Nanobody changes at a charged surface of a bacterial aldolase-family protein

The nanobody covered a patch of loops and helix ends on a bacterial HpcH/HpaI aldolase/citrate lyase domain-containing protein. This surface mixed charged side chains with exposed backbone and a small nonpolar area. All structures and binding outcomes here were computed, and none was measured experimentally. Numbering runs sequentially along each chain, without an antibody scheme.

Target: MKINNLEKFLSKTASGKSAAGIVVTSHDAAISELAADCGFDFVWLDMEHSPLTIVDAMHHMTALRGTGCAPFVRVAWNLPYLLKPVLDLAPAAVIVPMVNNACEAEAAVRACRYPADGGERGFAVRRANGYDRDSLDIYLEASRREPLVIVQIEHREAVRNIDEILRVEGLGGICIGPCDLSSSYGKTGRFDDPEVAGAIDRVRERTLEAGILLGGFCAGAFWQNRFMNWKALCTDSGLLASAARRLLQTHLNHAYAQ

Starting nanobody: QVQLVESGGGLVQPRGSLRLSCAASGFTLRNYEASWYRQAPGKEREMVSTIGRNGKLINYSDSVKGRFTISRDNAKNTVYLHMNSLKPEDTAVYYCNAYNPTKSPWGQGTQVTVSS

This is the structural model for those sequences.
């Protein structure tokens, strides 16, 4: 749909290019406008690990309308009541954390689709259907495939079940959660450990072979030579904090050297 | 290399039947949602029927419900459209489409003509 900029995102990934994004944790919708002006392909509005509310998410999505930058929303858990109000905002994608088997992936998809498509999503006249501006037939056709339903692979159990997860009808993507994944192997943050790297690369290879969109949070050297359809490169707060510390240290070095 | 080829079109009398086939080559159809679309002269392309990767989710447009049946044979890498009780308004070029989030190839089309 044009309201969520998904077409432009999919055009980039279909050309074989990696889409670049930023995780957003600030309530200020100006951050999303800034991200679009910087040329990011998507923002990842994080409602799992931030104080963001559904109203904040709506403001961020409003700021992105017409920019070509796509809004992704990560919900706090795989629960229908957490998904329902987000879906009515018409995000390009939803990211569902900690999905470990096909049954859980199917539940996430069912929560995001209407009954004609095997789902449990309830209909209301809201932002997603243009407040009744769009004909019901046009909206329902678009809703068969939107938003993209992305599930996170962040536990060794999910790695064991990756093939069954990838066969789930209506699944749009895989998001690797490398910190929690490495923790499930008892090796928190050690992505270069052969067991952890092997698990990550198995998920990558199987997802790409299945034609499912692959991505995740991809900061640092580990990811530089690993193709992903989409990469979140940083967080808004992490980028600001890193740049601010570097700027301050440069000033202090000059002030104290003289 | 990635190709969808439709076959089985032709000229048929009203209330007649046709079976369309769509054979995939250069990729495995089992990972794709498959669809039939049609386009009459001077009209926009419209969805006729869709079938999910595992065959569980099947949809038809209202204009063909009860008359057309979509099926798939993943072992033969092929999708079918059985068309019964054909009407002159079913006259169109019929296109096969395969979809997943990373690729959406189209066939070249096969002509179906229902004579009056």
């Amino acid at each position: 749909m044009k309201i969520n900029n998904l077409e432009k995102f999919l055009s980039k990934t279909a050309s074989g290019k990696s889409a670049a994004g930023i995780v957003v944790t600030s309530h200020d919708a100006a951050i999303s406008e800034l991200a679009a002006d910087c040329g990011f392909d998507f923002v990842w509005l994080d409602m799992e690990h931030s104080p963001l509310t559904i109203v904040d998410a709506m403001h961020h999505m409003t700021a992105l309308r017409g920019t070509g930058c796509a809004p992704f929303v990560r919900v706090a858990w795989n629960l229908p009541y957490l998904l329902k109000p987000v879906l009515d905002l018409a995000p390009a994608a939803v990211i569902v954390p900690m999905v470990n088997n096909a049954c859980e992936a199917e539940a996430a998809v069912r929560a995001c689709r209407y009954p004609a498509d095997g789902g449990e999503r309830g209909f209301a006249v809201r932002r997603a259907n243009g407040y009744d501006r769009d004909s019901l037939d046009i909206y329902l056709e678009a809703s068969r495939r939107e938003p993209l339903v992305i599930v996170q692979i962040e536990h060794r159990e999910a790695v064991r079940n990756i093939d069954e997860i990838l066969r789930v009808e209506g699944l749009g993507g895989i998001c690797i959660g490398p910190c929690d994944l490495s923790s499930s192997y008892g090796k928190t943050g050690r992505f270069d450990d052969p067991e952890v790297a092997g698990a990550i690369d198995r998920v990558r290879e199987r997802t790409l072979e299945a034609g499912i969109l692959l991505g995740g949070f991809c900061a640092g050297a580990f990811w530089q030579n690993r193709f992903m359809n989409w990469k979140a490169l940083c967080t808004d707060s992490g980028l600001l904090a890193s740049a601010a510390r570097r700027l301050l240290q440069t000033h202090l070095n000059h002030a104290y050297a003289q | 290399q990635v190709q969808l080829v439709e076959s089985g079109g032709g000229l048929v009398q009203p209330r007649g039947s046709l079976r369309l086939s769509c054979a995939a080559s250069g990729f495995t159809l089992r990972n794709y949602e498959a669809s039939w679309y049609r386009q009459a002269p001077g009209k926009e392309r419209e969805m006729v029927s869709t079938i999910g990767r595992n065959g569980k989710l099947i949809n038809y447009s209202d204009s063909v419900k009860g008359r057309f049946t979509i099926s798939r044979d993943n072992a033969k890498n092929t999708v079918y459209l059985h068309m019964n009780s054909l009407k002159p308004e079913d006259t169109a070029v019929y296109y096969c489409n395969a979809y997943n989030p990373t690729k959406s190839p189209w066939g070249q089309g096969t002509q179906v003509t229902v004579s009056s």

At the start, the nanobody's CDR1 formed a salt bridge from Glu33 to target Arg145. CDR2 hydrogen-bonded to the target's Leu166 to Glu169 segment and rested on Asp117, while CDR3 lay against Arg145, Gly172, Gly211 and Leu213. Below, changed residues belong to the nanobody and their contact partners to the target.

Round 1 tested N59K+Y99W. Asn59 in CDR2 had grazed Ala116, Asp117 and Arg144, and Tyr99 in CDR3 had rested on Arg145. The variant was predicted to bind better and became the best design so far. Lys59 formed a salt bridge with Asp117 and lay against the like-charged Arg144, while Trp99 stayed on Arg145. The new charge pair or the broader ring could explain the gain.

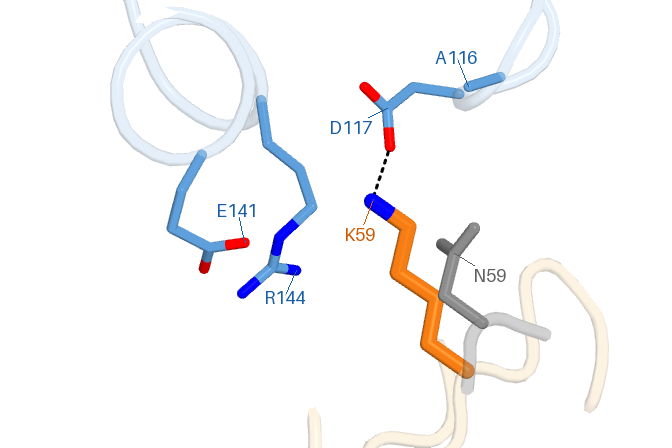
N59K near Ala116, Asp117 and Arg144, with the old side chain gray, the new one orange and target residues blue. Throughout, dashed lines are the polar contacts of just the one model drawn; the text goes by what most predictions agree on, which may be fewer bonds.

In round 2, E33Q+K59Y replaced Glu33, now paired with Arg144 and Arg145, and Lys59, paired with Asp117. Predicted binding was far worse, and both changes were dropped. No reliable pose emerged, plausibly because neutral side chains could not sustain the salt bridges.

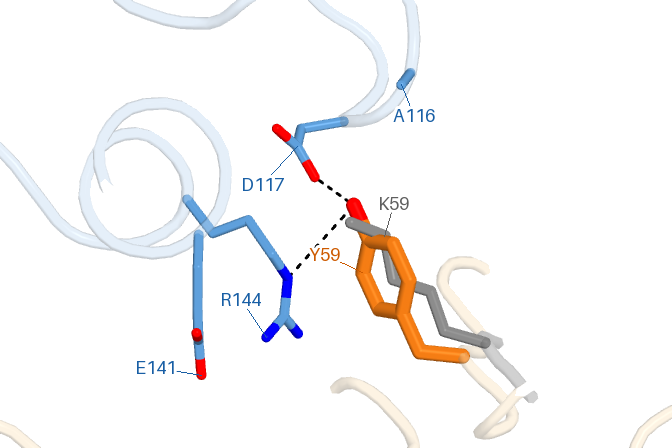
K59Y beside target Asp117 and Arg144.

Round 3, L57G+K59N+W99Y, removed the CDR2 leucine that lay on Asp117 and Glu169 and reversed the earlier changes facing Asp117 and Arg145. This variant was predicted to bind far worse and was discarded. Gly57 made no lasting contact, Asn59 only brushed the target, and Tyr99 remained on Arg145. Lost packing probably compounded the missing salt bridge.

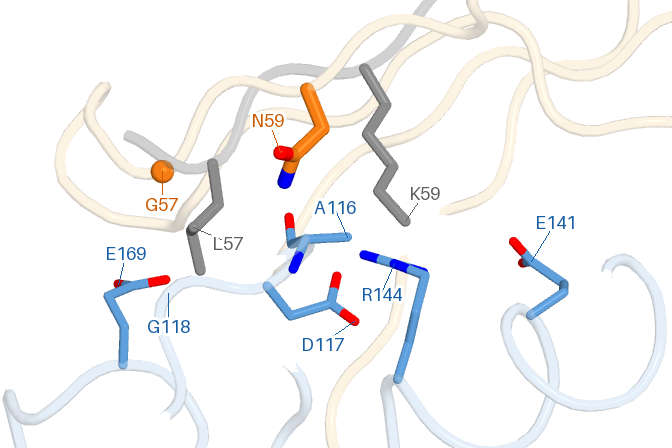
K59N and L57G near target Asp117, Arg144 and Glu169.

Round 4 applied W99T+N100Q to CDR3, where Trp99 contacted Arg145 and Asn100 contacted Gly211. The pair was set aside, being predicted to bind far worse. The model found no dependable placement. Threonine lacks a flat face for arginine to stack on, although the longer glutamine may also have interfered.

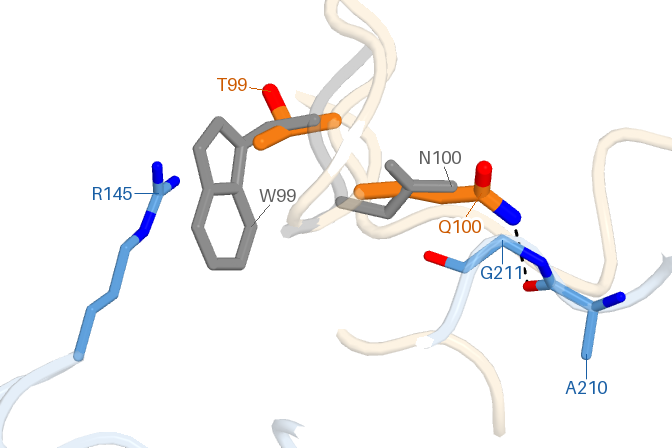
N100Q and W99T near target Arg145 and Gly211.

N31W+L57W+W99V followed in round 5. Asn31 in CDR1 had hydrogen-bonded to the Glu209 backbone and touched Ala210, Leu57 had covered Asp117 and Glu169, and Trp99 had met Arg145. Binding was predicted to be far worse, so none was kept. With the pose uncertain, added bulk and the lost ring at 99 both remained possible causes.

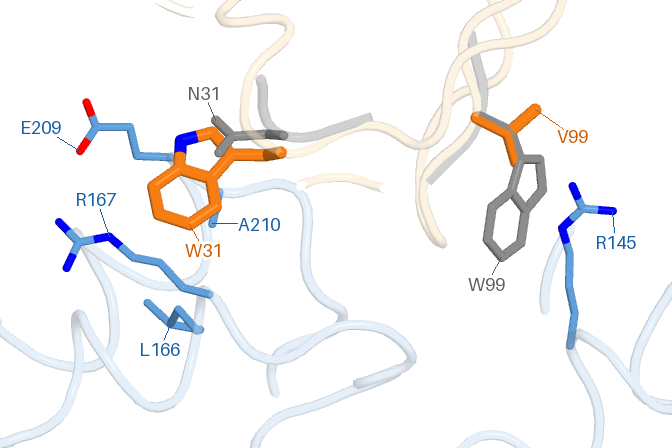
N31W and W99V near target Arg145, Glu209 and Ala210.

Round 6 introduced N54D+W99E. Asn54 in CDR2 had hydrogen-bonded to the Arg167 backbone and, through its own backbone, to Glu169; Trp99 had rested on Arg145. The variant was predicted to bind far worse and was not retained. It had no convincing pose. Aspartate may have been repelled by Glu169, and any attraction between Glu99 and Arg145 did not rescue the pair.

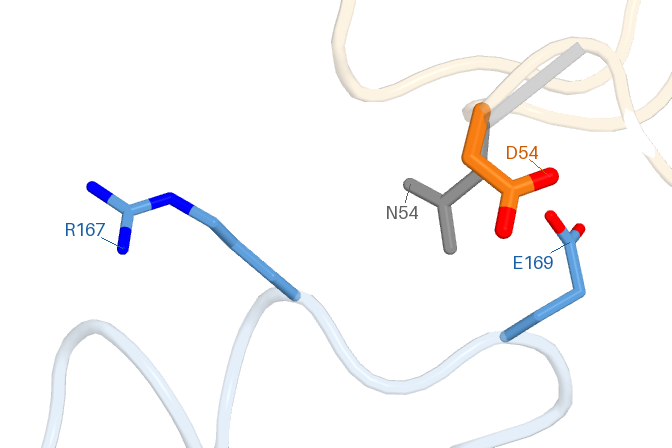
N54D near target Arg167 and Glu169, with the variant laid onto the earlier design's pose.

In round 7, E33W+R53I replaced the partner of Arg144 and Arg145 along with CDR2's Arg53, which hydrogen-bonded to the backbone from Leu166 to Val168. Far worse binding was predicted, and the best design so far stood. The complex could not be placed reliably, perhaps because large nonpolar groups had displaced charged ones at polar sites.

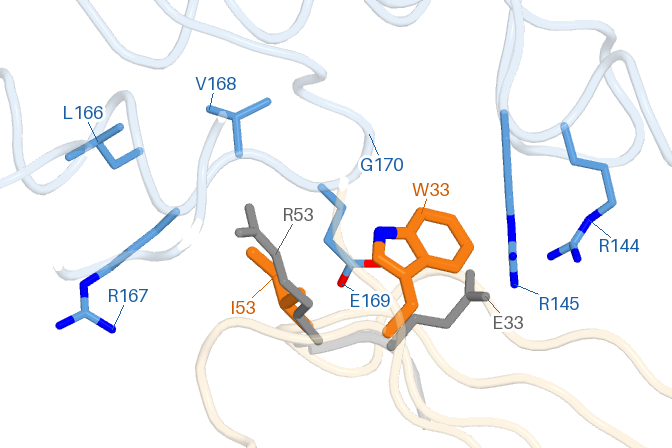
R53I and E33W near target Arg144, Arg145 and Leu166 to Glu169.

Round 8 combined R53G+N100G+P101S. Arg53 had held the Leu166 to Val168 backbone, Asn100 had touched Gly211, and Pro101 had sat on Gly172 and Leu213. The combination was predicted to bind far worse and was abandoned. No clear pose formed; the smaller residues probably gave up contact and loosened both loops.

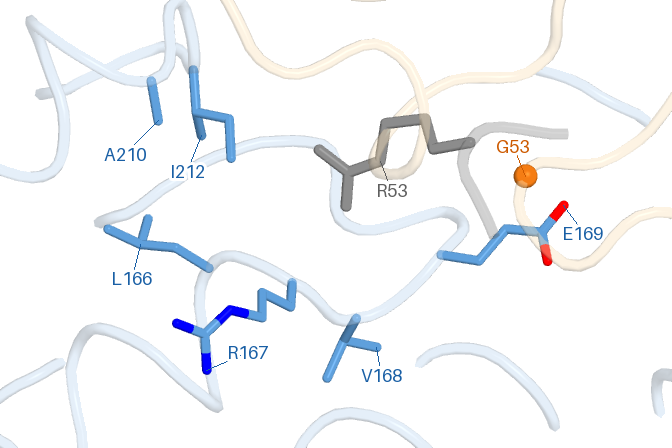
R53G beside target Leu166, Arg167, Val168 and Glu169.

Round 9 paired R53G+L57W, removing the same arginine and enlarging the leucine over Asp117 and Glu169. The variant was predicted to bind worse and was not carried forward. Gly53 kept only its backbone bond to Glu169. Trp57 hydrogen-bonded to Asp117 and the Ala116 backbone and lay on Asp117 and Arg144, but Lys59 lost its salt bridge. The new contacts apparently did not repay the losses.

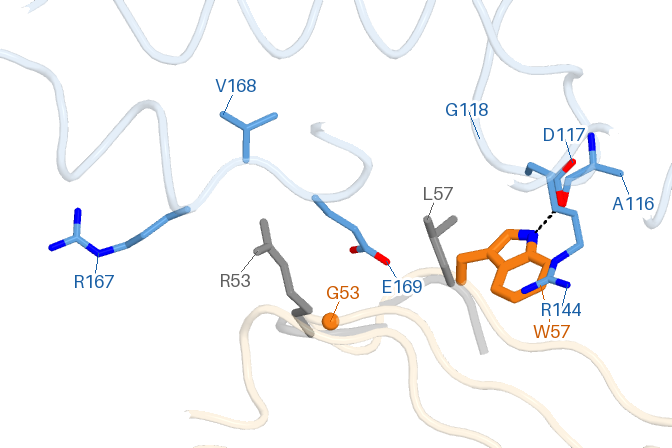
L57W and R53G near target Ala116, Asp117, Arg144 and Glu169.

Round 10 tested R30P+N31I+R53H. Arg30 in CDR1 had no stable contact, Asn31 met Glu209 and Ala210, and Arg53 held the Leu166 to Val168 backbone. Predicted binding was far worse, and the changes were dropped. The pose was unresolved. Proline may have distorted CDR1, while isoleucine and the shorter histidine may have forfeited hydrogen bonds.

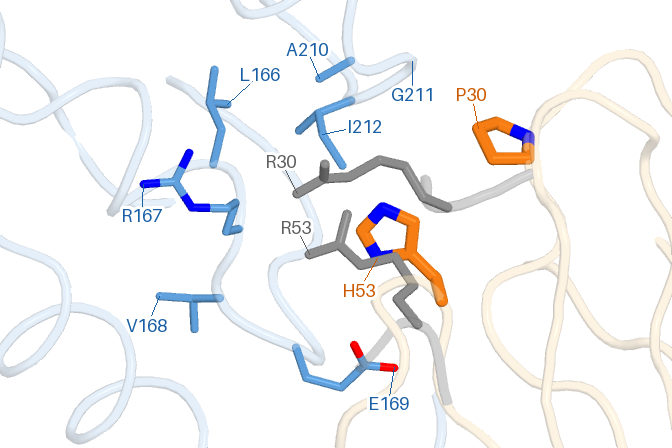
R53H and R30P near target Leu166, Arg167 and Glu169.

In round 11, E33L+K59R altered the residues paired with Arg144 and Arg145 and with Asp117. This variant, predicted to bind far worse, was also left behind. It lacked a credible pose. Because arginine preserved the charge at 59, losing the acid at 33 seemed the likelier cause, though neither change was tested alone.

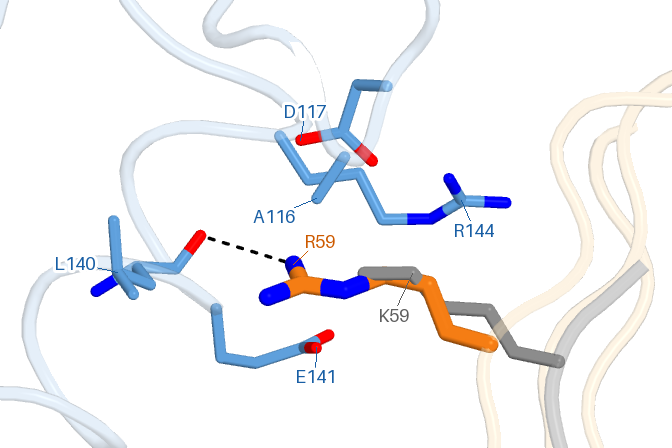
K59R beside target Asp117 and Arg144.

Round 12 made the single change N31Y, replacing the asparagine that bonded to the Glu209 backbone and touched Ala210. It was predicted to bind better and became the best design so far. Tyr31 gave up that bond but lay across Leu166, Arg167, Ala210 and Ile212, suggesting that wider coverage of this partly nonpolar patch outweighed the loss. Nanobody Arg30 also settled against Arg167, and Arg53 shifted its backbone partners to Val168 and Leu171.

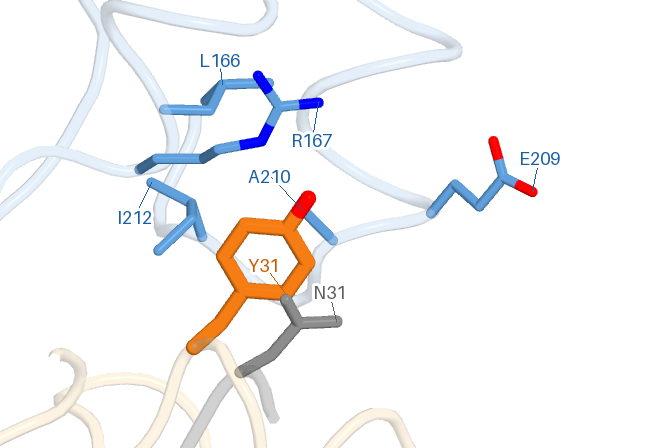
N31Y among target Leu166, Arg167, Glu209, Ala210 and Ile212.

Round 13 applied Y31L+Y32H+E33Y to CDR1. Tyr31 had covered that patch, Tyr32 had skimmed Gly211, and Glu33 had paired with Arg144 and Arg145. The prediction was for far worse binding, so the tyrosine design stayed. No trustworthy pose appeared, consistent with losing the salt bridges, although the other changes could have contributed.

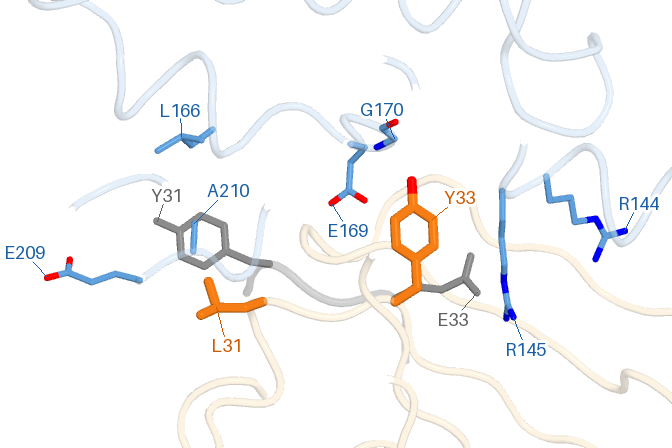
Y31L and E33Y near target Arg144, Arg145, Leu166 and Ala210.

Round 14 tested Y31N+R53K+L57F. Tyr31 had spanned Leu166, Arg167, Ala210 and Ile212, Arg53 had bonded to the Val168 and Leu171 backbone, and Leu57 had lain on Asp117 and Glu169. The variant was predicted to bind better and took over as the best design so far. Asn31 hydrogen-bonded to Arg167 and the Glu209 backbone. Lys53 bonded to the Leu166 backbone and, through its own backbone, to Arg167 and Glu169. Phe57 covered Asp117 and Gly118, its backbone bonding to Glu169. Nanobody Arg30 and Asn54 gained bonds to Arg167, and Thr50 to Arg144. This richer network probably helped, but no single change could be credited.

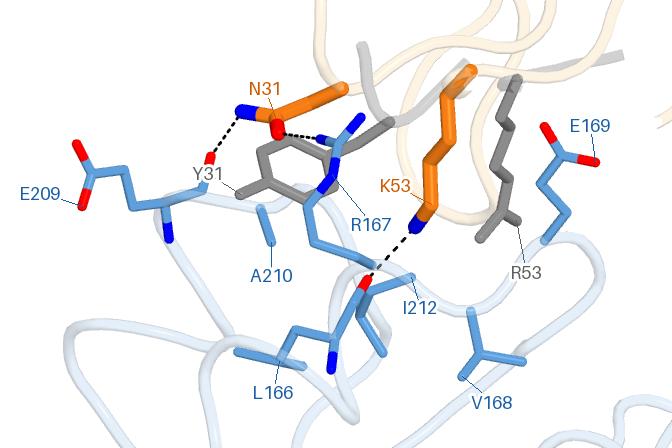
R53K and Y31N near target Leu166, Arg167, Glu169 and Glu209.

Round 15 tested R30G. Arg30 now lay against Arg167, despite their like charges, and bonded to it through its backbone. The variant was predicted to bind far worse and was discarded. Gly30 held no lasting contact, and nanobody Asn31, Lys53 and Asn54 each lost a bond to Arg167. The arginine may have positioned Arg167 for its neighbors, or glycine may have made CDR1 too flexible.

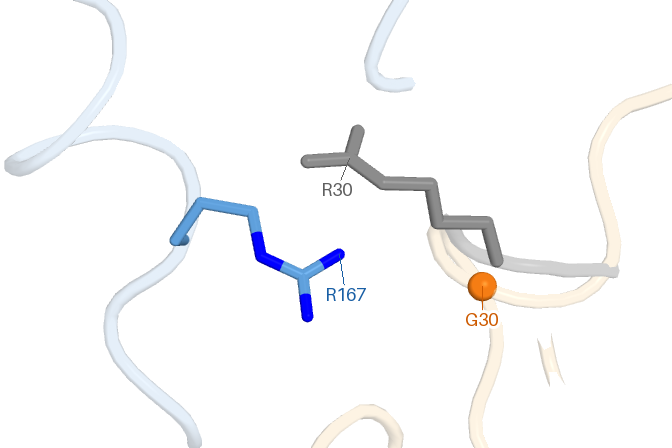
R30G beside target Arg167.

The best design overall came from round 14 and carried R53K+L57F+N59K+Y99W. It was predicted to bind far better than the starting nanobody, with a confidently modelled interface.

Final nanobody: QVQLVESGGGLVQPRGSLRLSCAASGFTLRNYEASWYRQAPGKEREMVSTIGKNGKFIKYSDSVKGRFTISRDNAKNTVYLHMNSLKPEDTAVYYCNAWNPTKSPWGQGTQVTVSS

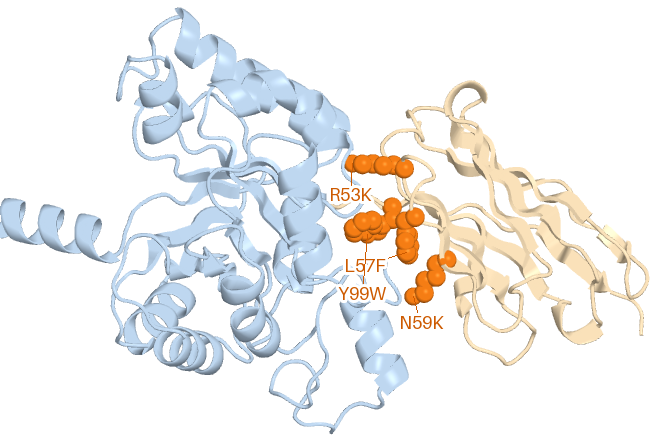
The final complex, with the target pale blue, the nanobody pale orange and side chains differing from the start as orange spheres.

The predictions favored a binder that matched this target's charges and hydrogen-bonded along its Leu166 to Glu169 segment. On the nanobody, that meant an acid at 33 and an aromatic ring at 99 facing Arg145, lysine at 59 and phenylalanine at 57 facing Asp117, and a long basic side chain at 53 beside Asn54. Arg30 supported the network around Arg167, while position 31 accommodated tyrosine for packing or asparagine for hydrogen bonding, depending on the design. Asn100, Pro101 and Thr102 covered the area around Gly211 and Leu213. The predictions argued most directly against glycine at 30. They also disfavored neutralizing 33, removing the ring at 99, placing an acid at 54 or cutting 53 or 57 to glycine, although those changes were tested only in combinations.